User: The target is a UDP-glycosyltransferases domain-containing protein from Malvaceae.

Target sequence: MEDYKNASKHIVVLPFPFGTHTAPLLNIIHQLSDACPNTIFSFLSTQQSNNSNFPNKFHKIKPFNIWDGLPEGYIYRGDPNEPVEYFLKATPGNFIEAIGAVVAETGKPIDCLITDAFYAFGGDIADELNIPWVVLWTAAPRTLFVHAETDFIQVPT

Starting minibinder: GKSSAMFFFFFDFLWKIAKPALEEIAKRAREKSDLPDDELDELFEELEKEAKDSLFKDSEEMLKFYQ

This is the structural model for those sequences.
């Protein structure tokens, strides 16, 4: 993609695609994009979440679909934990596969990994890629960034 | 009531996800930070409180899909 070629930095974002997590995280990514005009973001979420959160194309924030972990023909049975359990069983493998596909498709090495705070495995992925890990706690009143080199950044709400 | 029981069922489910992640964050922070242990303890007490407040909201959302 031309947008990836023109960007100086590439950041991959791993949201938690349920409940109250995705929209606040995406709002923070929009703020970062505005502040960092030469950075492109690859937002790796489920198709359902991406369809909901990306009704329009964004220039610097590109959605990519990951497997949601649901078995073929799954029909919601009234237990909201069940889709989350299926999704979590698919992690981190679904994310790791999608990260590889993004790099292969775009040709752009990853400079930073931003993840939802729920993902304990996020640090292991960032270590394997030898890049910083930024952890976002997306609920009000504050967001916490954890850099792999121990910097903490607090973003006011 | 049954609503209260389901709320805590969802909260407990979410806490089982969040707690290991917070523990990993704390582990990495203690390995890498120059801050004294008592300052790190205070930071992570506040993060845990904020996490539980966030999960309260998430649990309310899950109730909407259950009911």
């Amino acid at each position: 993609m031309e947008d990836y070629k023109n960007a100086s930095k590439h950041i991959v974002v791993l949201p938690f695609p349920f409940g109250t997590h995705t929209a606040p995280l995406l709002n923070i990514i929009h703020q970062l994009s505005d502040a960092c005009p030469n950075t492109i973001f690859s937002f790796l979420s489920t198709q359902q979440s991406n369809n909901s959160n990306f009704p329009n194309k964004f220039h610097k924030i590109k959605p990519f679909n990951i497997w949601d972990g649901l078995p073929e023909g799954y029909i919601y049975r009234g237990d909201p934990n069940e889709p989350v359990e299926y999704f979590l069983k698919a992690t981190p493998g679904n994310f790791i596969e999608a990260i590889g596909a993004v790099v292969a498709e775009t040709g752009k090495p990853i400079d930073c990994l931003i993840t939802d705070a729920f993902y304990a495995f996020g640090g292991d992925i960032a270590d394997e890629l030898n890049i910083p890990w930024v952890v976002l706690w997306t609920a009000a009143p504050r967001t916490l960034f954890v850099h792999a080199e121990t910097d903490f950044i607090q973003v006011p709400t | 009531g049954k609503s209260s029981a389901m709320f805590f069922f969802f909260f407990d489910f979410l806490w089982k996800i969040a707690k290991p992640a917070l523990e990993e964050i704390a582990k990495r922070a203690r390995e890498k930070s120059d801050l004294p242990d008592d300052e790190l303890d205070e930071l992570f007490e506040e993060l845990e409180k904020e996490a539980k407040d966030s999960l309260f909201k998430d649990s309310e959302e899950m109730l909407k899909f259950y009911q």

All structures here are modelled, so every effect on binding is a prediction rather than a measurement.

Would the binder's I17V/K32Y variant hurt its grip on the target?

Advisor: Yes, predicted binding weakens sharply, so the starting design remains the template, the best design so far. Binder I17 rests against target L88 and F118, and K32 against target E149. The variant cannot be placed reliably, and neither swap can be blamed alone.

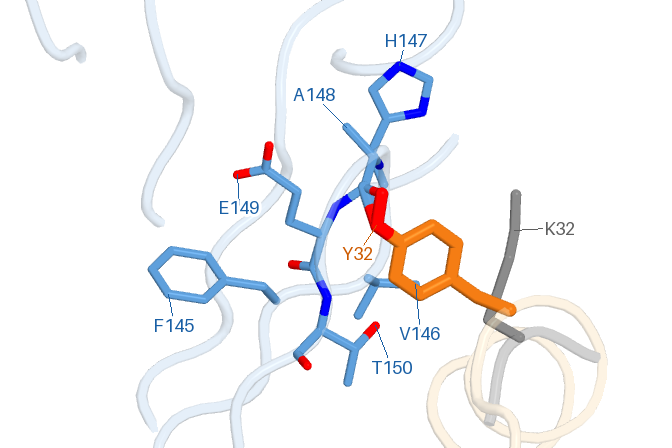
K32Y near target V146, H147, A148 and E149, with the old side chain gray, the new one orange and target residues blue. In every panel, a dashed line is a polar contact in that particular model; the text goes by what most predictions agree on, which may be fewer bonds.

User: Tell me if M6I/F9N/E24Y compromises binding.

Advisor: It doesn't; predicted binding strengthens, and this becomes the template. Binder E24 sits near target D124, another negative charge. Tyrosine removes that repulsion, keeps contact with target A120 and reaches target W133. I6 gains contact with target P80, while position 9 still only grazes target N81. Charge relief and added packing may both contribute.

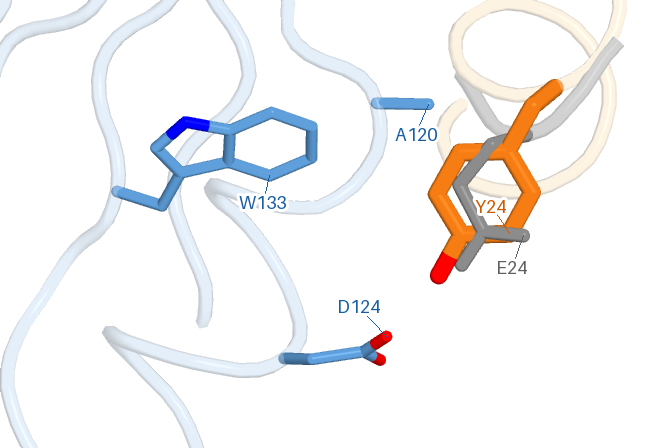
E24Y beside target A120, D124 and W133.

User: Statement: F10Y/F13E/A51S would impair recognition of the target. True?

Advisor: True, predicted recognition is severely impaired, and the template stays. Binder F10 meets target P80 and N81, F13 covers target N81, V84 and E85, and A51 touches target W137. The variant has no dependable placement, but all three swaps add polarity, and E13 might repel target E85.

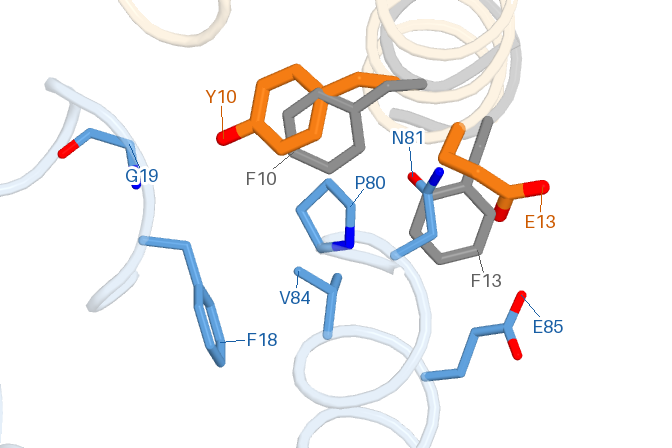
F10Y/F13E near target P80, N81, V84 and E85.

User: Would F13L/L43I/M62I hurt the binder's grip?

Advisor: Yes, modelled binding is far weaker, so the template is unchanged. Besides F13, these swaps alter L43, against target F152, and M62, against target F18. All remain hydrophobic, which suggests that shape matters, but the complex is too uncertain to show where.

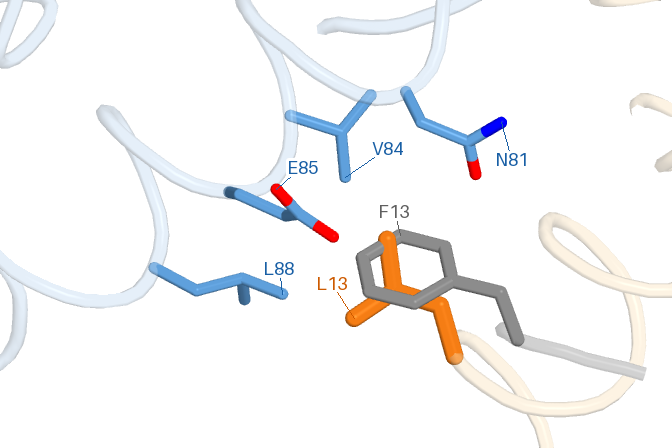
F13L beside target N81, V84, E85 and L88.

User: Tell me if F10L/A51M/M62I/Y66F compromises binding.

Advisor: Yes, predicted binding is badly compromised, and none is kept. In the template, F10, M62 and Y66 together cover target F18, Y76, P80 and N81, while A51 meets target W137. Without a trustworthy pose, one harmful swap could be hiding harmless ones.

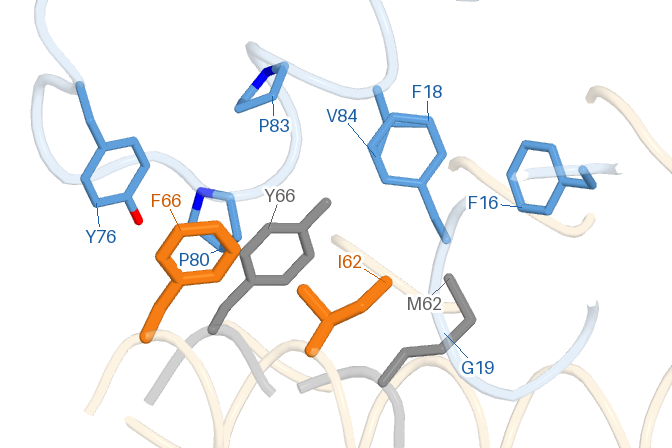
M62I/Y66F near target F16, F18, Y76 and P80.

User: Statement: F13L/A51M would impair recognition. True?

Advisor: True, computed recognition falls steeply, and the template holds. Leucine removes the ring lying across target N81, V84 and E85, and methionine adds bulk beside target W137. Each has appeared in a losing round, and no reliable structure separates their effects.

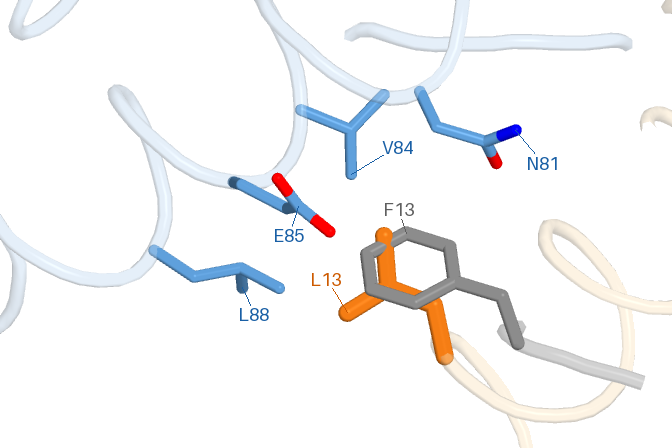
F13L with target N81, V84, E85 and L88.

User: Would A18S/A21V/Y24F/F65V hurt the grip?

Advisor: Yes, it is expected to weaken greatly, so the template stays. Binder A18 and A21 both sit against target F118, Y24 against target A120 and W133, and F65 against target G19. The new contacts are uncertain, though a polar serine or branched valine might fit poorly beside target F118.

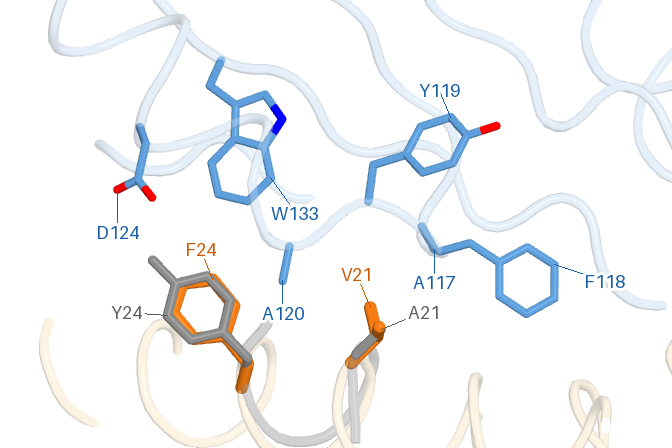
A21V/Y24F near target F118, A120, D124 and W133.

User: Tell me if L14W/E61L compromises binding.

Advisor: Yes, predicted binding is weaker, and both are dropped. Binder L14 only skims the target, whereas W14 presses against target F16, F18 and F118. Position 61 stays marginal at target T20. However, binder A18 and S54 lose their interactions with target W137, and I25 loses target V135, so the large ring may unsettle the fit elsewhere.

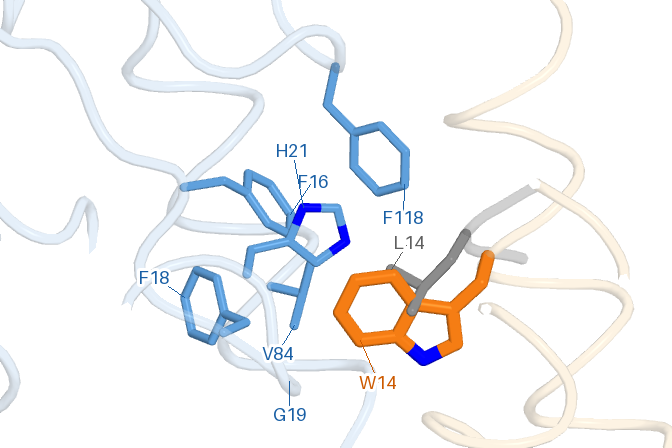
L14W among target F16, F18, V84 and F118.

User: Statement: F13Q/E46P/E50R/D58S would impair recognition. True?

Advisor: True, modelled recognition is impaired, and the template stands. Binder E46 and E50 form salt bridges with target R142 that their replacements lose. S58 gives up hydrogen bonds to target T20 and H21, touching target A139 instead. Q13 bonds to the backbone of target N81 but leaves E85. The lost polar pairings are a plausible cause, and proline may also strain the second helix.

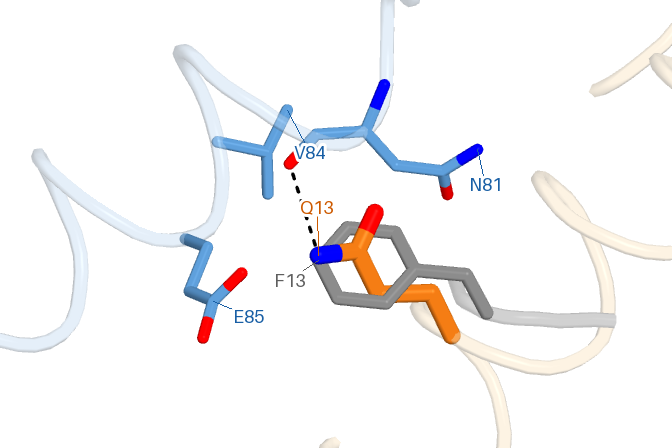
F13Q beside target N81, V84 and E85.

User: Would A18L/Y66F hurt the grip?

Advisor: No, it is predicted to improve it, and both swaps enter the template. L18 keeps alanine's contacts with target F118 and W137 and extends to A117. F66 keeps tyrosine's contacts with target Y76 and P80 and adds target F18, P83 and V84. Both seem to cover nonpolar surface more fully, though their shares are unknown.

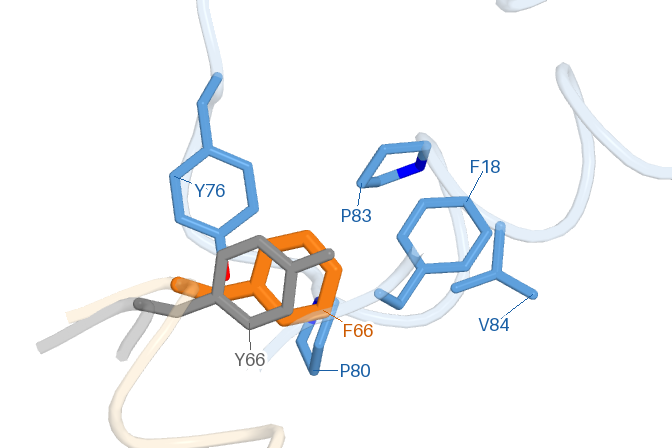
Y66F among target F18, Y76, P80, P83 and V84.

User: Tell me if I17V/I25M/A51M/E61D compromises binding.

Advisor: It doesn't; computed binding strengthens, giving a new template. M25 stays on target W133 and V135 while trading target A117 for V146, perhaps through its flexible reach. V17 retains target L88 and F118, M51 retains target W137, and D61 remains at the fringe of target T20. I17V and A51M are thus tolerated here, shifting suspicion toward K32Y and F13L in their earlier pairings.

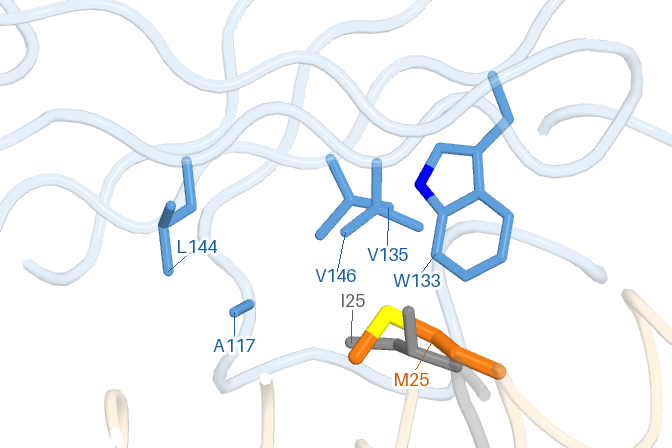
I25M near target A117, W133, V135 and V146.

User: Statement: F7L/P20N/F65S would impair recognition. True?

Advisor: Not true; predicted recognition improves, and all three are carried forward. Their own contacts hardly explain it: position 7 has no stable partner, N20 just brushes target A120, and S65 loosens the contact with target G19. The benefit may be indirect, as binder A21 gains target F118 and Y119, and Y24 gains target F121.

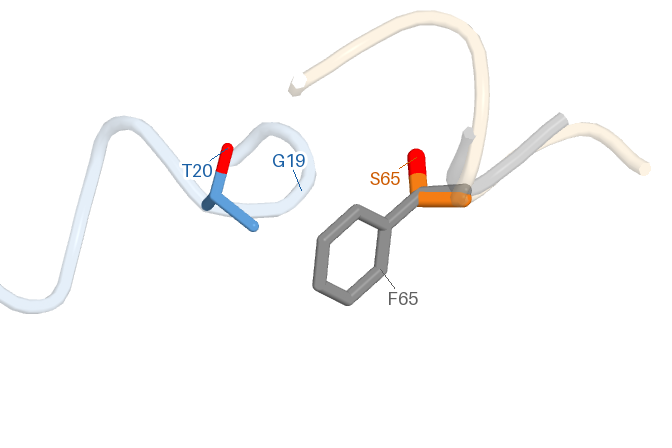
F65S beside target G19 and T20.

User: Would L14A/V17A/K32L hurt the grip?

Advisor: Yes, predicted binding drops heavily, so the template stays. Binder L14 and V17 both touch target F118, V17 also meets target L88, and K32 lies against target E149. No convincing pose emerges, but alanines may leave the hydrophobic patch underfilled, and leucine removes a positive charge beside an acid.

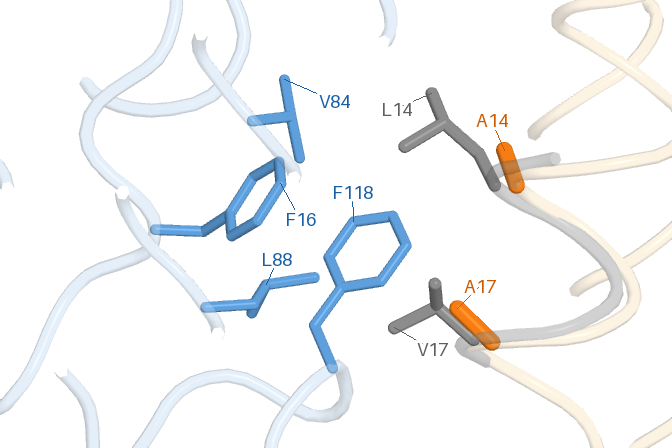
L14A/V17A, overlaid on the earlier design's pose, near target F16, V84, L88 and F118.

User: Tell me if S54E/D58V/L63Y compromises binding.

Advisor: No, modelled binding is about the same, and the template is retained. E54 stays against target A139 and A140 but loses serine's hydrogen bond to target W137. V58 trades aspartate's bond to target H21 for contact with W137, and position 63 stays on target P80. Added packing, including binder F10 and F66 against target V84, may offset the lost bonds.

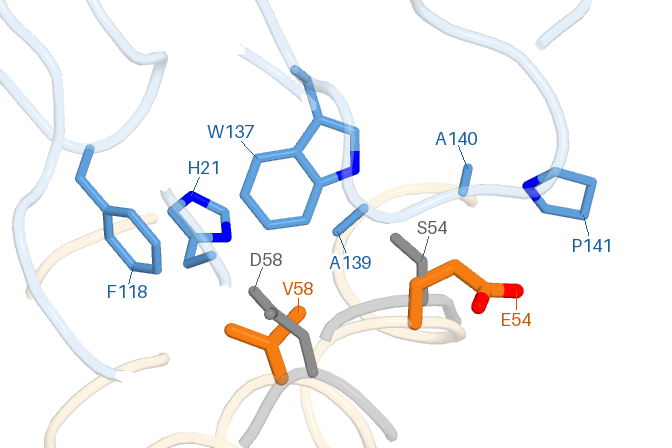
S54E/D58V near target H21, W137, A139 and A140.

User: Statement: F10L/S33T would impair recognition. True?

Advisor: True, recognition is expected to suffer, and neither is kept. L10 touches target P80 as phenylalanine does, and loop position 33 has no lasting contact either way. Farther off, binder A21 loses target Y119, and Y24 loses target F121 and its bond to the G123 backbone, which suggests a shift in how the helix sits.

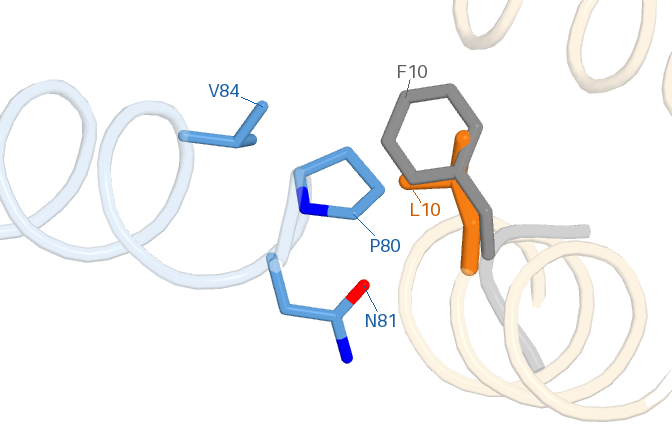
F10L beside target P80, N81 and V84.

User: Would F10L/L63Y hurt the grip?

Advisor: Yes, predicted binding weakens, leaving the template in place. Both positions keep target P80, and L10 adds target N81, but the contacts with target Y119 and F121 disappear again. F10L is shared with the previous round, making it the likelier cause, although it is never tried alone.

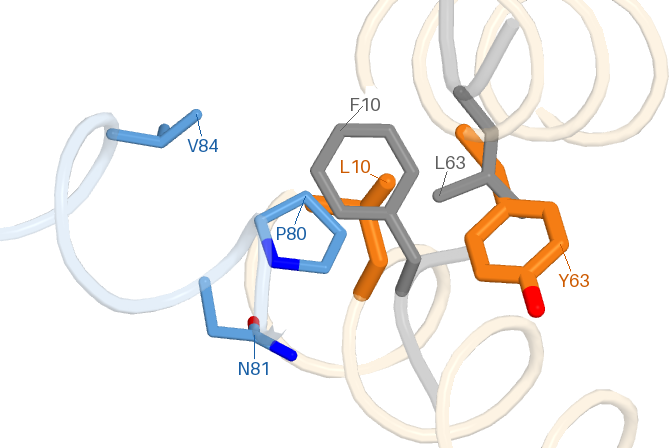
F10L/L63Y near target P80, N81 and V84.

User: Tell me if L35N/L55Y/S65M compromises binding.

Advisor: Yes, computed binding is severely compromised, and the template stays. Binder L35 and S65 only graze target D151 and G19, respectively, whereas L55 nestles against target F118 and W137. Tyrosine may be too bulky or polar there, but the variant's placement is too uncertain to confirm that.

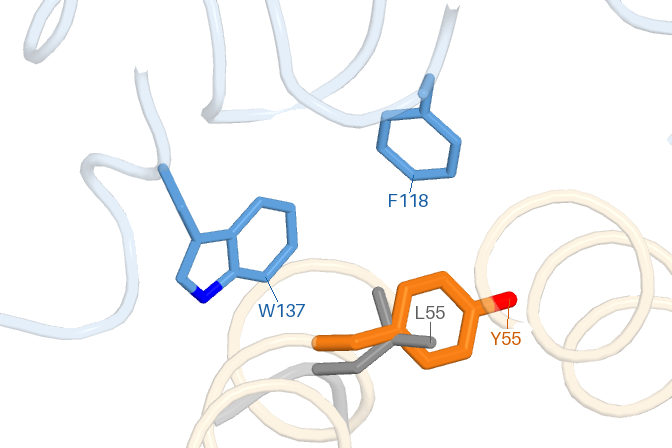
L55Y beside target F118 and W137.

User: Which design comes out best overall?

Advisor: The template from round 12, with predicted binding far better than the starting design's. It carries M6I/F7L/F9N/I17V/A18L/P20N/E24Y/I25M/A51M/E61D/F65S/Y66F.

Final sequence: GKSSAILFNFFDFLWKVLKNALEYMAKRAREKSDLPDDELDELFEELEKEMKDSLFKDSEDMLKSFQ

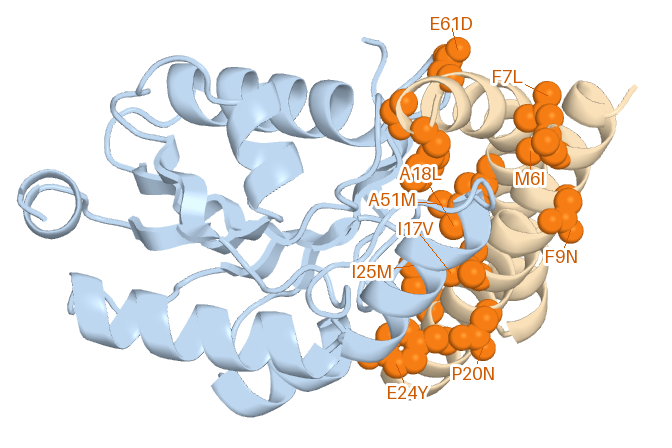
The whole final complex, with the target pale blue, the binder pale orange and side chains that differ from the start as orange spheres.

User: What does this target want from a binder?

Advisor: The predictions favor two helices presenting a closely fitted hydrophobic face, although swaps always come in groups, so individual preferences are inferences. At the center, aliphatic binder residues L14, V17, L18, M51 and L55, with a small A21, cover the patch around target F118 and W137. Binder M25 extends that surface to target W133 and V135. On the target stretch from Y76 to E85, the models favor phenylalanines at binder positions 10, 13 and 66, with I6 alongside.

Around this core, they favor tyrosine over glutamate at binder position 24, where the ring meets target W133 and the hydroxyl can bond to the target backbone. The best design also keeps complementary charges: binder R28 with target D127, binder E50 with target R142, and binder K32 beside target E149. The hydrogen bonds from binder S54 and D58 appear replaceable, and position 65 needs no ring.

The predictions argue against replacing binder F10 or F13, trimming positions 14 and 17 to alanine, putting large aromatics at 14 or 55, or giving up the acids facing target R142. Extra contact at one position appears to help only when the rest of the binder still fits.